# Shaping a minibinder for a bacterial PIN domain

A phenylalanine in a surface loop is the most distinctive residue of this site on a bacterial PIN domain-containing protein. The site also offers hydrophobic helix surfaces, basic side chains and a cluster of acidic ones.

Target sequence: MNNFPNYVLDTNIFVSALLFKNSQPRQALDKARHQGNILMSQAIWQEIIQVLARPKFEKYVTAIERDLFLGWLAESVNFIEISKTIVACRDAKDDKFLELAVNGDAELIVSGDEDLLILNPFQEIAIVTVRQFLEME

Starting binder, 84 residues: EDFKERFIEEFIELSDEAFEEAEKKFGGNVEEFETYFENLAFDILEEYSSNNKDGEFDDDFFDLAFFMRDYVSNQIEEFERRSR

The predicted pose of the binder on its target:
Amino acid sequence: MNNFPNYVLDTNIFVSALLFKNSQPRQALDKARHQGNILMSQAIWQEIIQVLARPKFEKYVTAIERDLFLGWLAESVNFIEISKTIVACRDAKDDKFLELAVNGDAELIVSGDEDLLILNPFQEIAIVTVRQFLEME
Amino acid sequence: EDFKERFIEEFIELSDEAFEEAEKKFGGNVEEFETYFENLAFDILEEYSSNNKDGEFDDDFFDLAFFMRDYVSNQIEEFERRSR
Repeated sequence: MNNFPNYVLDTNIFVSALLFKNSQPRQALDKARHQGNILMSQAIWQEIIQVLARPKFEKYVTAIERDLFLGWLAESVNFIEISKTIVACRDAKDDKFLELAVNGDAELIVSGDEDLLILNPFQEIAIVTVRQFLEME
Repeated sequence: EDFKERFIEEFIELSDEAFEEAEKKFGGNVEEFETYFENLAFDILEEYSSNNKDGEFDDDFFDLAFFMRDYVSNQIEEFERRSR
């Protein structure tokens, strides 16, 4: 059995980690990968793909660099099938992170989104900022 | 848009104000200097997203992000020039 904690990361963390390779979101991504299991759902994966496929993004990050990141990420995450629907966020677009966390038995969600942060703790799942996550042992 | 311009102006002002202190603090360490300003850029992006929930990851989000990346690159070049 896997004894490592399960983590959910906000889409912005993945996007910012690629944009700013020496920044806190990149450090958070690396910490989560090293210390636990990063959970992923089809919904969040599709959002990442759509964001990174925008023409504006390709002006500054080559298709090769993007595809290498996506390949690495796909090998670094645990895909979870969503069977339980969650409706709790003020912005319904954010419900997908709660759904992933519940269906994947996550210990915490890492996000800077106030609409998620005000729900902390959601059931037994902690919701923390990137800075708070980096400060945890 | 005027909204994006606010964040561009904020980033320029904050990073220009911080440049001299960062130079003293990091000396010739380009990686630490870059990390400092990339974190400032990330802080600005988070503020932008918090005030623009309907348009998260829109074209203005990326215009802002890439403007800041270019600005940091120019500051690194200036930092290296002063360190030579």

Every structure and binding outcome here comes from computational prediction rather than measurement. Each variant changes binder residues in the best design so far, and its changes are carried forward only where stated.

## Variant 1

Binder Glu38 rests against target Phe20 and hydrogen-bonds to the Lys21 and Asn22 backbone. Asp54 grazes target Lys93, while Asp59 pairs with target Arg54 and touches Lys56. What does p.Glu38Thr + p.Asp54Glu + p.Asp59Trp do?

Result: Predicted affinity falls sharply. The model cannot place the binder reliably, so the new contacts are unknown. Replacing a salt-bridging acid with bulky tryptophan may contribute.

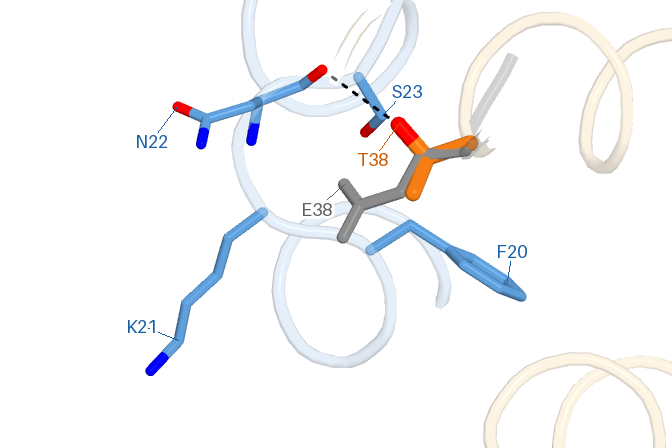
The p.Glu38Thr change, old side chain gray and new orange, with target Phe20, Lys21, Asn22 and Ser23 in blue. Dashes in these pictures mark polar contacts in a single prediction; the discussion ignores those that don't recur across predictions.

## Variant 2

Binder Asn39 hydrogen-bonds to the backbone of target Gln24, and Phe42 lies against target Ser16 and Pro25. How does p.Asn39Asp + p.Phe42Tyr fare?

Result: Predicted affinity is essentially unchanged, and neither change is kept. Both residues retain their partners, probably because their shapes are largely preserved.

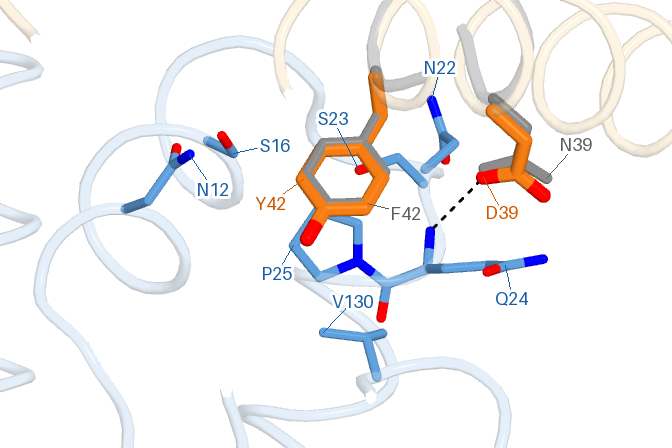
Changes p.Asn39Asp + p.Phe42Tyr beside target Ser16, Gln24 and Pro25.

## Variant 3

Binder Phe62 nestles among target Val15, Val51, Arg54, Lys56 and Phe57. Asp59 pairs with that arginine, and Glu38 holds the target's Phe20 loop. What follows from p.Glu38Arg + p.Asp59Glu + p.Phe62Tyr?

Result: The modelled interaction gets much weaker. Glu59 bridges to target Arg54 and Lys56, but Arg38 only skims the loop, and Tyr62 loses target Val15 while bonding to the Val51 backbone. The new polar contacts apparently cannot repay those losses.

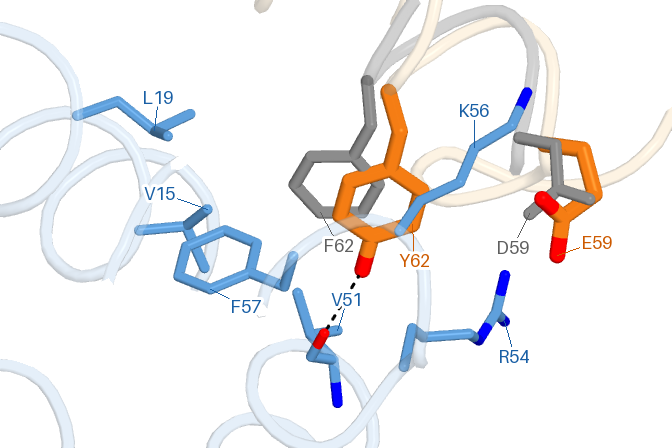
Changes p.Asp59Glu + p.Phe62Tyr with target Val51, Arg54 and Lys56.

## Variant 4

In the binder's loop, Phe57 contacts target Thr11, Asn12, Val15 and Val51, and Glu56 sits near target acids. Binder Thr35 bonds to the target's Asn22 backbone. What is the effect of p.Thr35Tyr + p.Glu56Asn + p.Phe57His?

Result: By the model, this variant is less likely to bind. The binder shifts, His57 finds no lasting partner, and Tyr35 lacks the hydrogen bond. Histidine may be too polar for the valine surface.

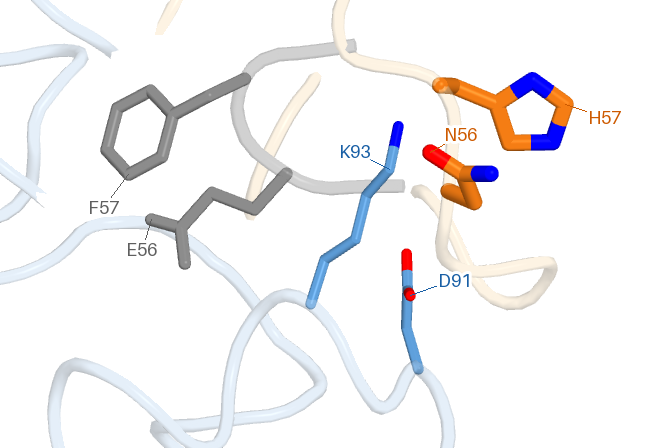
Changes p.Glu56Asn + p.Phe57His near target Asp91 and Lys93, with the old binder overlaid on the new pose.

## Variant 5

Binder Glu38 bonds to the target backbone at Lys21 and Asn22. Glu46 brushes target Asn12 and Gly112, as Asp54 does target Lys93. What happens with p.Glu38Gln + p.Glu46Asp + p.Asp54Leu?

Result: Predicted affinity falls. Gln38 keeps only the Asn22 bond, Asp46 stays marginal, and Leu54 has no steady partner. Binder Lys53 also loses its backbone bond to target Lys93, so lost hydrogen bonding is a plausible cause.

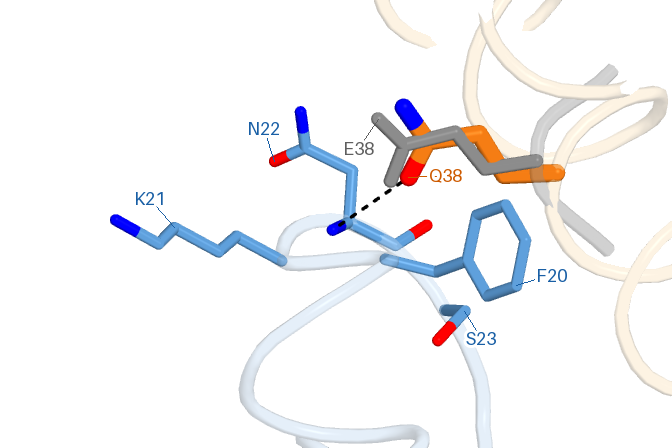
Change p.Glu38Gln beside target Phe20, Lys21 and Asn22.

## Variant 6

Binder Glu34 hardly reaches target Asn22, whereas Phe62 lies among target valines and basic residues. How does p.Glu34Asn + p.Phe62Glu compare?

Result: There is a large fall in predicted affinity. Asn34 remains peripheral, and Glu62 forms a salt bridge with target Arg54 but leaves Val15 and Val51. This pocket seems to need hydrophobic bulk more than complementary charge.

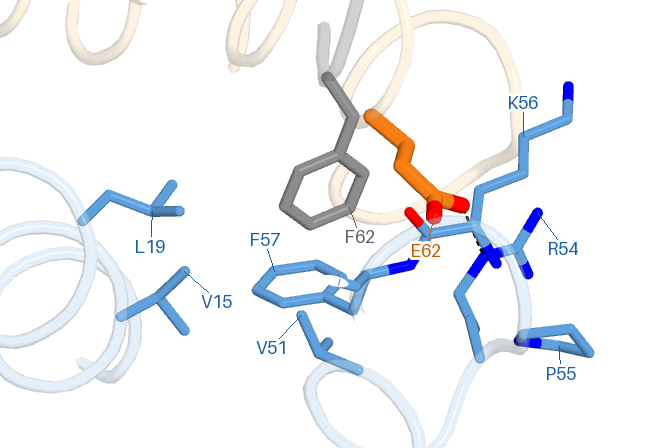
Change p.Phe62Glu among target Val15, Val51, Arg54 and Phe57.

## Variant 7

Binder Asn39 meets target Gln24, binder Phe57 covers target Val15 and Val51, and Arg69 leans on target Phe20. What comes of p.Asn39His + p.Phe57Val + p.Arg69Trp?

Result: The model finds binding far less likely. No dependable pose emerges, so contacts cannot identify the cause. Valine may be too short to replace the ring.

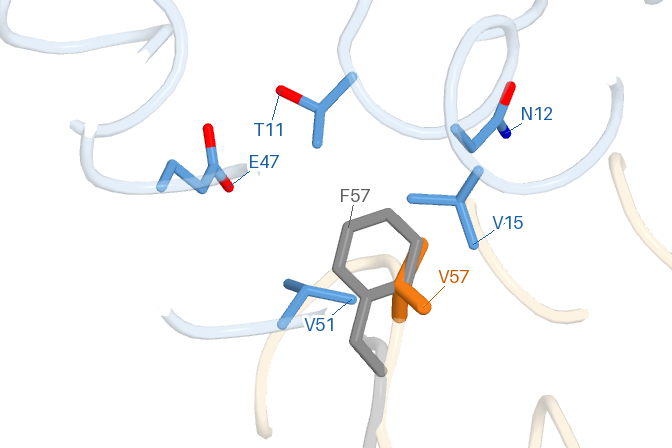
Change p.Phe57Val with target Thr11, Asn12, Val15 and Val51.

## Variant 8

On the binder's third helix, Phe61 skims target Asn12, Val15 and Leu19, while Phe62 fills the pocket by target Val51. What does p.Phe61Met + p.Phe62Tyr bring?

Result: Predicted affinity drops steeply. Met61 makes little contact, and Tyr62 bonds to the backbone of target Phe57 but loses both valines. As in variant 3, satisfying the hydroxyl may pull the ring from its hydrophobic seat.

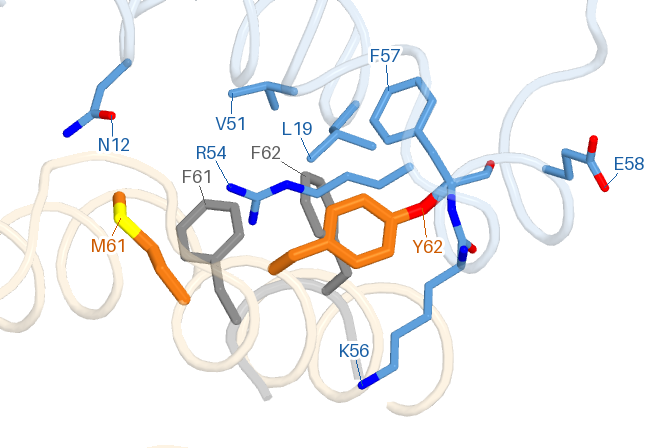
Changes p.Phe61Met + p.Phe62Tyr near target Asn12, Lys56 and Phe57.

## Variant 9

Binder Ala41 touches target Phe20, Phe62 occupies its pocket, and Phe66 meets target Leu19, Phe57, Tyr60 and Val61. Where does p.Ala41Trp + p.Phe62Glu + p.Phe66Tyr lead?

Result: The modelled interaction becomes far weaker, with no reliable pose to inspect. Glu62 also appears in variant 6, making it a suspect, though crowding by Trp41 could contribute.

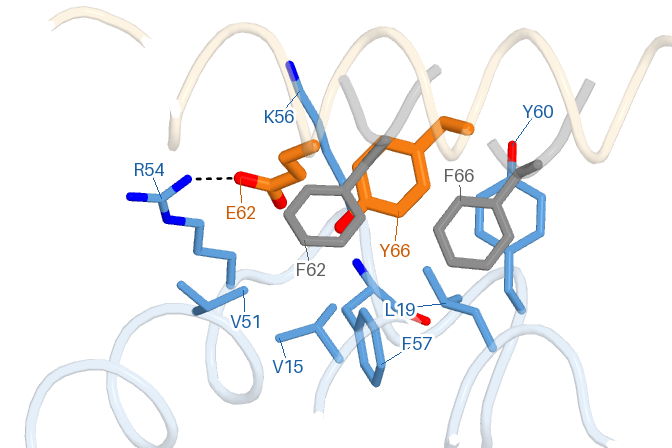
Changes p.Phe62Glu + p.Phe66Tyr with target Leu19, Val51, Phe57 and Tyr60.

## Variant 10

Binder Thr35 bonds to the target's Asn22 backbone, and Phe66 covers the hydrophobic patch around target Leu19. What does p.Thr35Phe + p.Phe66Lys do?

Result: Binding is less likely, by the model. Phe35 spreads from target Asn22 to Gln27 without the hydrogen bond, and Lys66 retains only target Tyr60. Uncovering the patch probably outweighs the added packing.

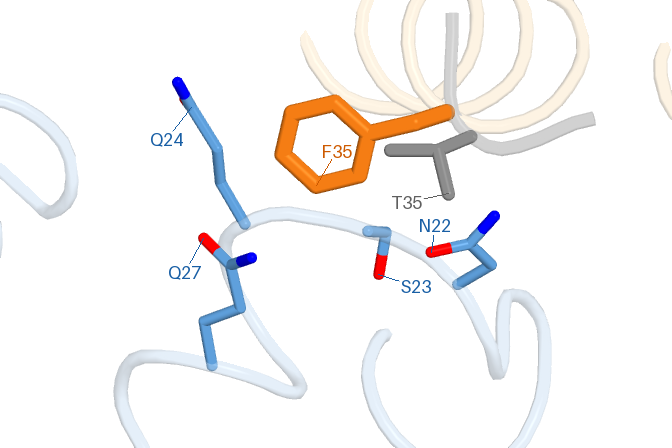
Change p.Thr35Phe beside target Asn22, Ser23, Gln24 and Gln27.

## Variant 11

Binder Asn39 contacts target Gln24, while Ser50 and Ser73, on the binder's second and third helices, have no steady partners. How does p.Asn39Asp + p.Ser50Asn + p.Ser73Asp fare?

Result: Predicted affinity rises, and all three changes are carried forward. Asp39 adds a hydrogen bond to target Gln24, Asn50 bonds to the backbone of target Gly112 and Glu114, and Asp73 stays unengaged. Since Asp39 brings no evident gain in variant 2, the longer reach of Asn50 may matter most, though it is not tested alone.

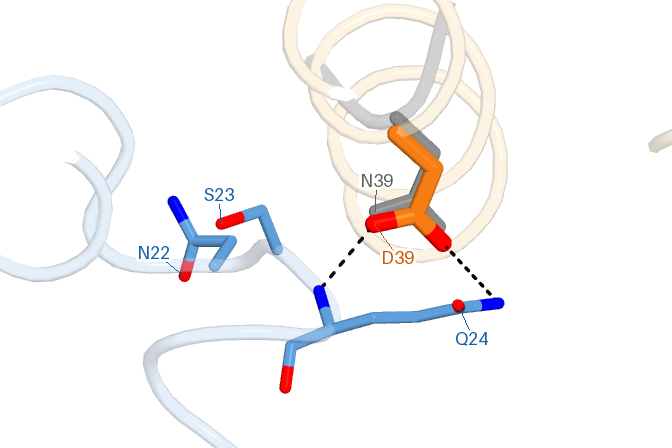
Change p.Asn39Asp with target Asn22, Ser23 and Gln24.

## Variant 12

In the best design so far, Glu38 and Asp39 hydrogen-bond along target Lys21, Asn22 and Gln24. What happens with p.Glu38Phe + p.Asp39Leu?

Result: The modelled interaction weakens. Phe38 touches target Phe20 and Ser23, and Leu39 meets target Gln24 and Arg131. This packing apparently falls short of replacing the hydrogen bonds at both positions.

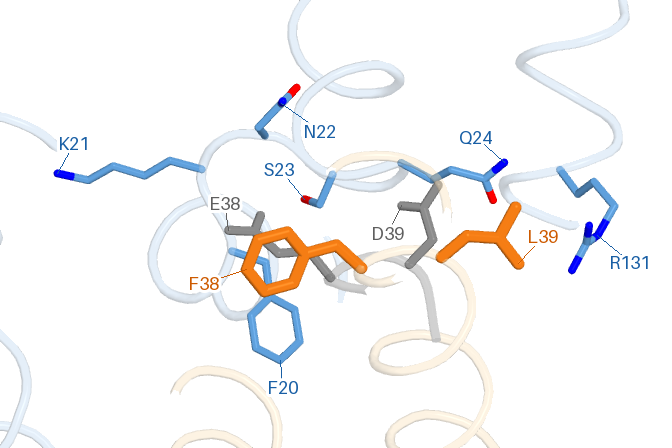
Changes p.Glu38Phe + p.Asp39Leu beside target Phe20, Gln24 and Arg131.

## Variant 13

Binder Ala41 and Leu45 press against target Phe20, while Ala65 lightly touches target Leu19 and Phe20. What follows from p.Ala41Glu + p.Leu45Tyr + p.Ala65Asp?

Result: By the model, binding is much less likely, and no trustworthy pose appears. Two acids and a larger ring plausibly disrupt the close, nonpolar surroundings of target Phe20.

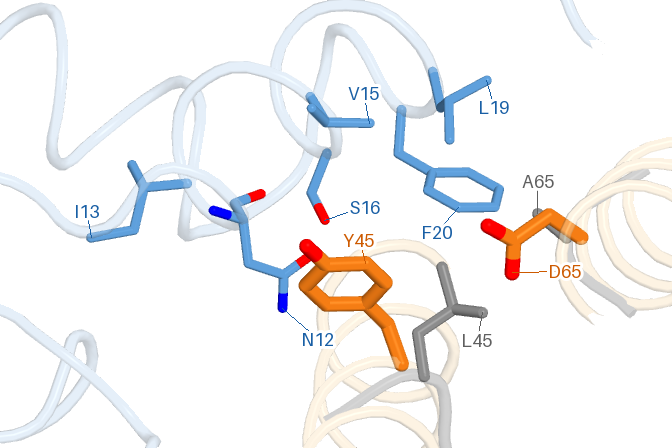
Changes p.Leu45Tyr + p.Ala65Asp, overlaid on the earlier design's pose, near target Ser16, Leu19 and Phe20.

## Variant 14

Binder Glu38 holds the target's Phe20 loop, Asp59 pairs with target Arg54, and Phe66 covers the target's Leu19 patch. What is the effect of p.Glu38Asp + p.Asp59Ala + p.Phe66Ile?

Result: Predicted affinity falls a long way. Asp38 loses the bond to target Lys21, Ala59 cannot form a salt bridge, and Ile66 reaches only target Lys56 and Tyr60. The costs of three smaller side chains probably add up.

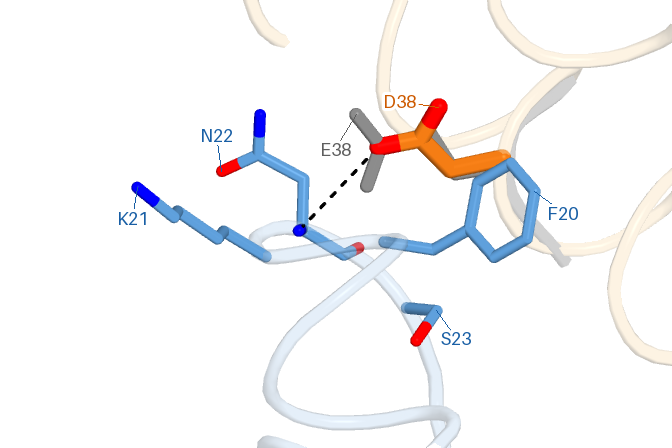
Change p.Glu38Asp with target Phe20, Lys21 and Asn22.

## Variant 15

Binder Glu38 lies against target Phe20 and bonds to the adjoining backbone, while Ser49, farther along the binder's second helix, lacks a steady contact. How does p.Glu38Leu + p.Ser49Lys compare?

Result: The modelled interaction gets stronger, and both changes are kept. Leu38 retains target Phe20 without the hydrogen bonds, Lys49 reaches target Asn12, and binder Phe42 gains target Phe20 and Gln24. Closer nonpolar packing around Phe20 may be responsible, but either change could supply the gain.

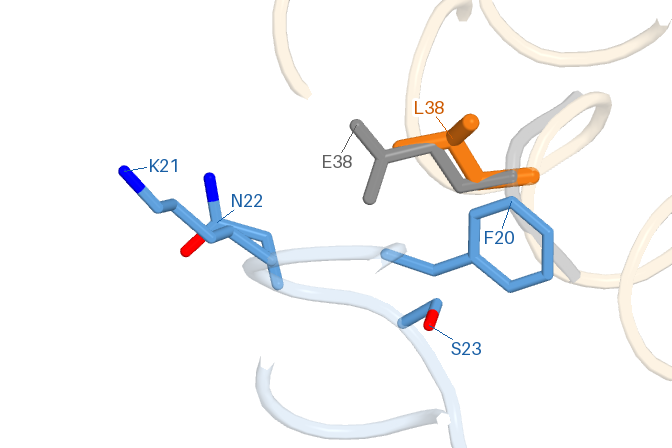
Change p.Glu38Leu beside target Phe20, Lys21 and Asn22.

## Variant 16

Binder Leu38 now rests on target Phe20, and Arg69 only grazes target Leu19 and Phe20. What comes of p.Leu38Glu + p.Arg69Lys?

Result: Predicted affinity falls. Glu38 recovers its hydrogen bonds and Lys69 bonds to the target's Leu19 backbone, yet binder Phe42 loses target Phe20. This suggests that the packing seen with Leu38 outweighs those bonds, although Lys69 clouds the comparison.

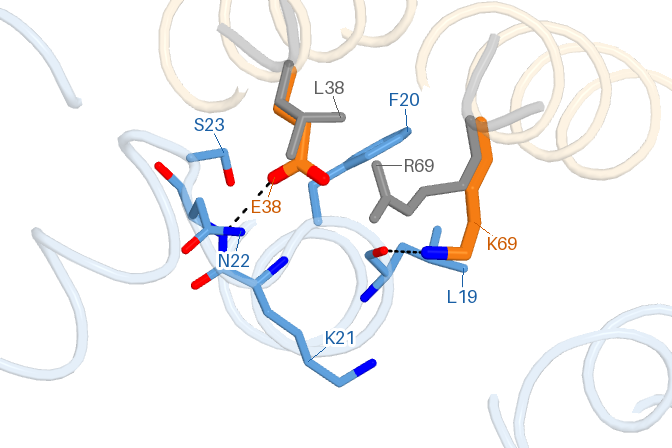
Changes p.Leu38Glu + p.Arg69Lys with target Leu19, Phe20 and Asn22.

## Variant 17

Binder Phe42 contacts target Ser16, Phe20, Gln24, Pro25 and Val130, while binder Phe57 covers target Thr11, Asn12, Val15 and Val51. What does p.Phe42Tyr + p.Phe57His do?

Result: The model rates this variant less likely to bind. Tyr42 keeps the same partners, whereas His57 disengages. With tyrosine tolerated in variant 2 and histidine also losing contact in variant 4, His57 is the likelier cause.

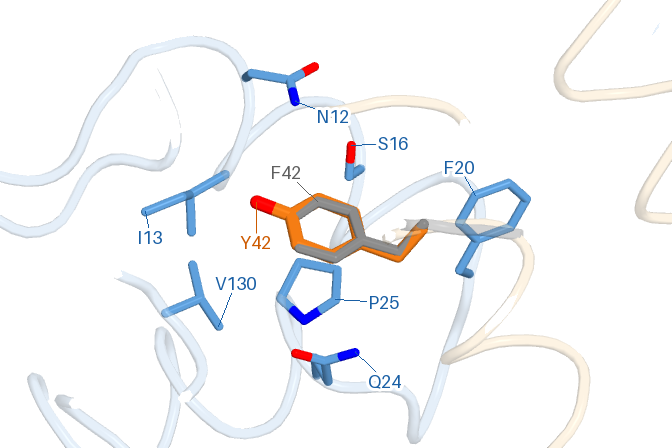
Change p.Phe42Tyr among target Ser16, Phe20, Pro25 and Val130.

## What this target wants

The best design overall is variant 15, carrying p.Glu38Leu + p.Asn39Asp + p.Ser49Lys + p.Ser50Asn + p.Ser73Asp. Its predicted affinity exceeds that of the starting binder, and its interface is modelled with confidence.

Final sequence: EDFKERFIEEFIELSDEAFEEAEKKFGGNVEEFETYFLDLAFDILEEYKNNNKDGEFDDDFFDLAFFMRDYVDNQIEEFERRSR

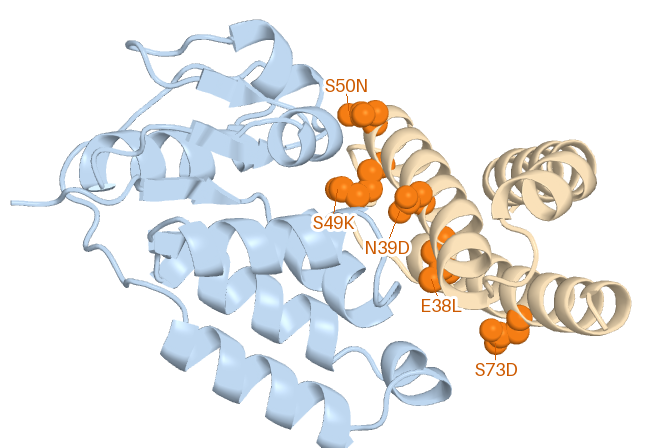
The whole final complex, target pale blue and binder pale orange, with side chains that differ from the start as orange spheres.

The predictions favor phenylalanines at binder positions 57, 62 and 66, together covering target Val15, Leu19, Val51, Phe57 and Tyr60. They also favor a nonpolar cradle for target Phe20, built from binder Leu38, Ala41, Phe42 and Leu45, with tyrosine apparently tolerated at 42.

Around this core, the favored design uses polar side chains. Binder Asp39 bonds to target Gln24, Asn50 bonds to the target backbone, and Lys49 reaches target Asn12. Binder Asp43, Asp59 and Asp63 pair with target Arg131, Arg54 and Lys56 respectively, while binder Lys53 meets target Asp113 and Asp115.

Because the changes come in groups, individual preferences remain inferences. The predictions argue against polar or smaller replacements at binder positions 57, 62 and 66, against charge or bulk at 41, 45 and 65, and against removing the acid at 59. They favor added hydrogen bonds at the rim when the hydrophobic core stays largely intact.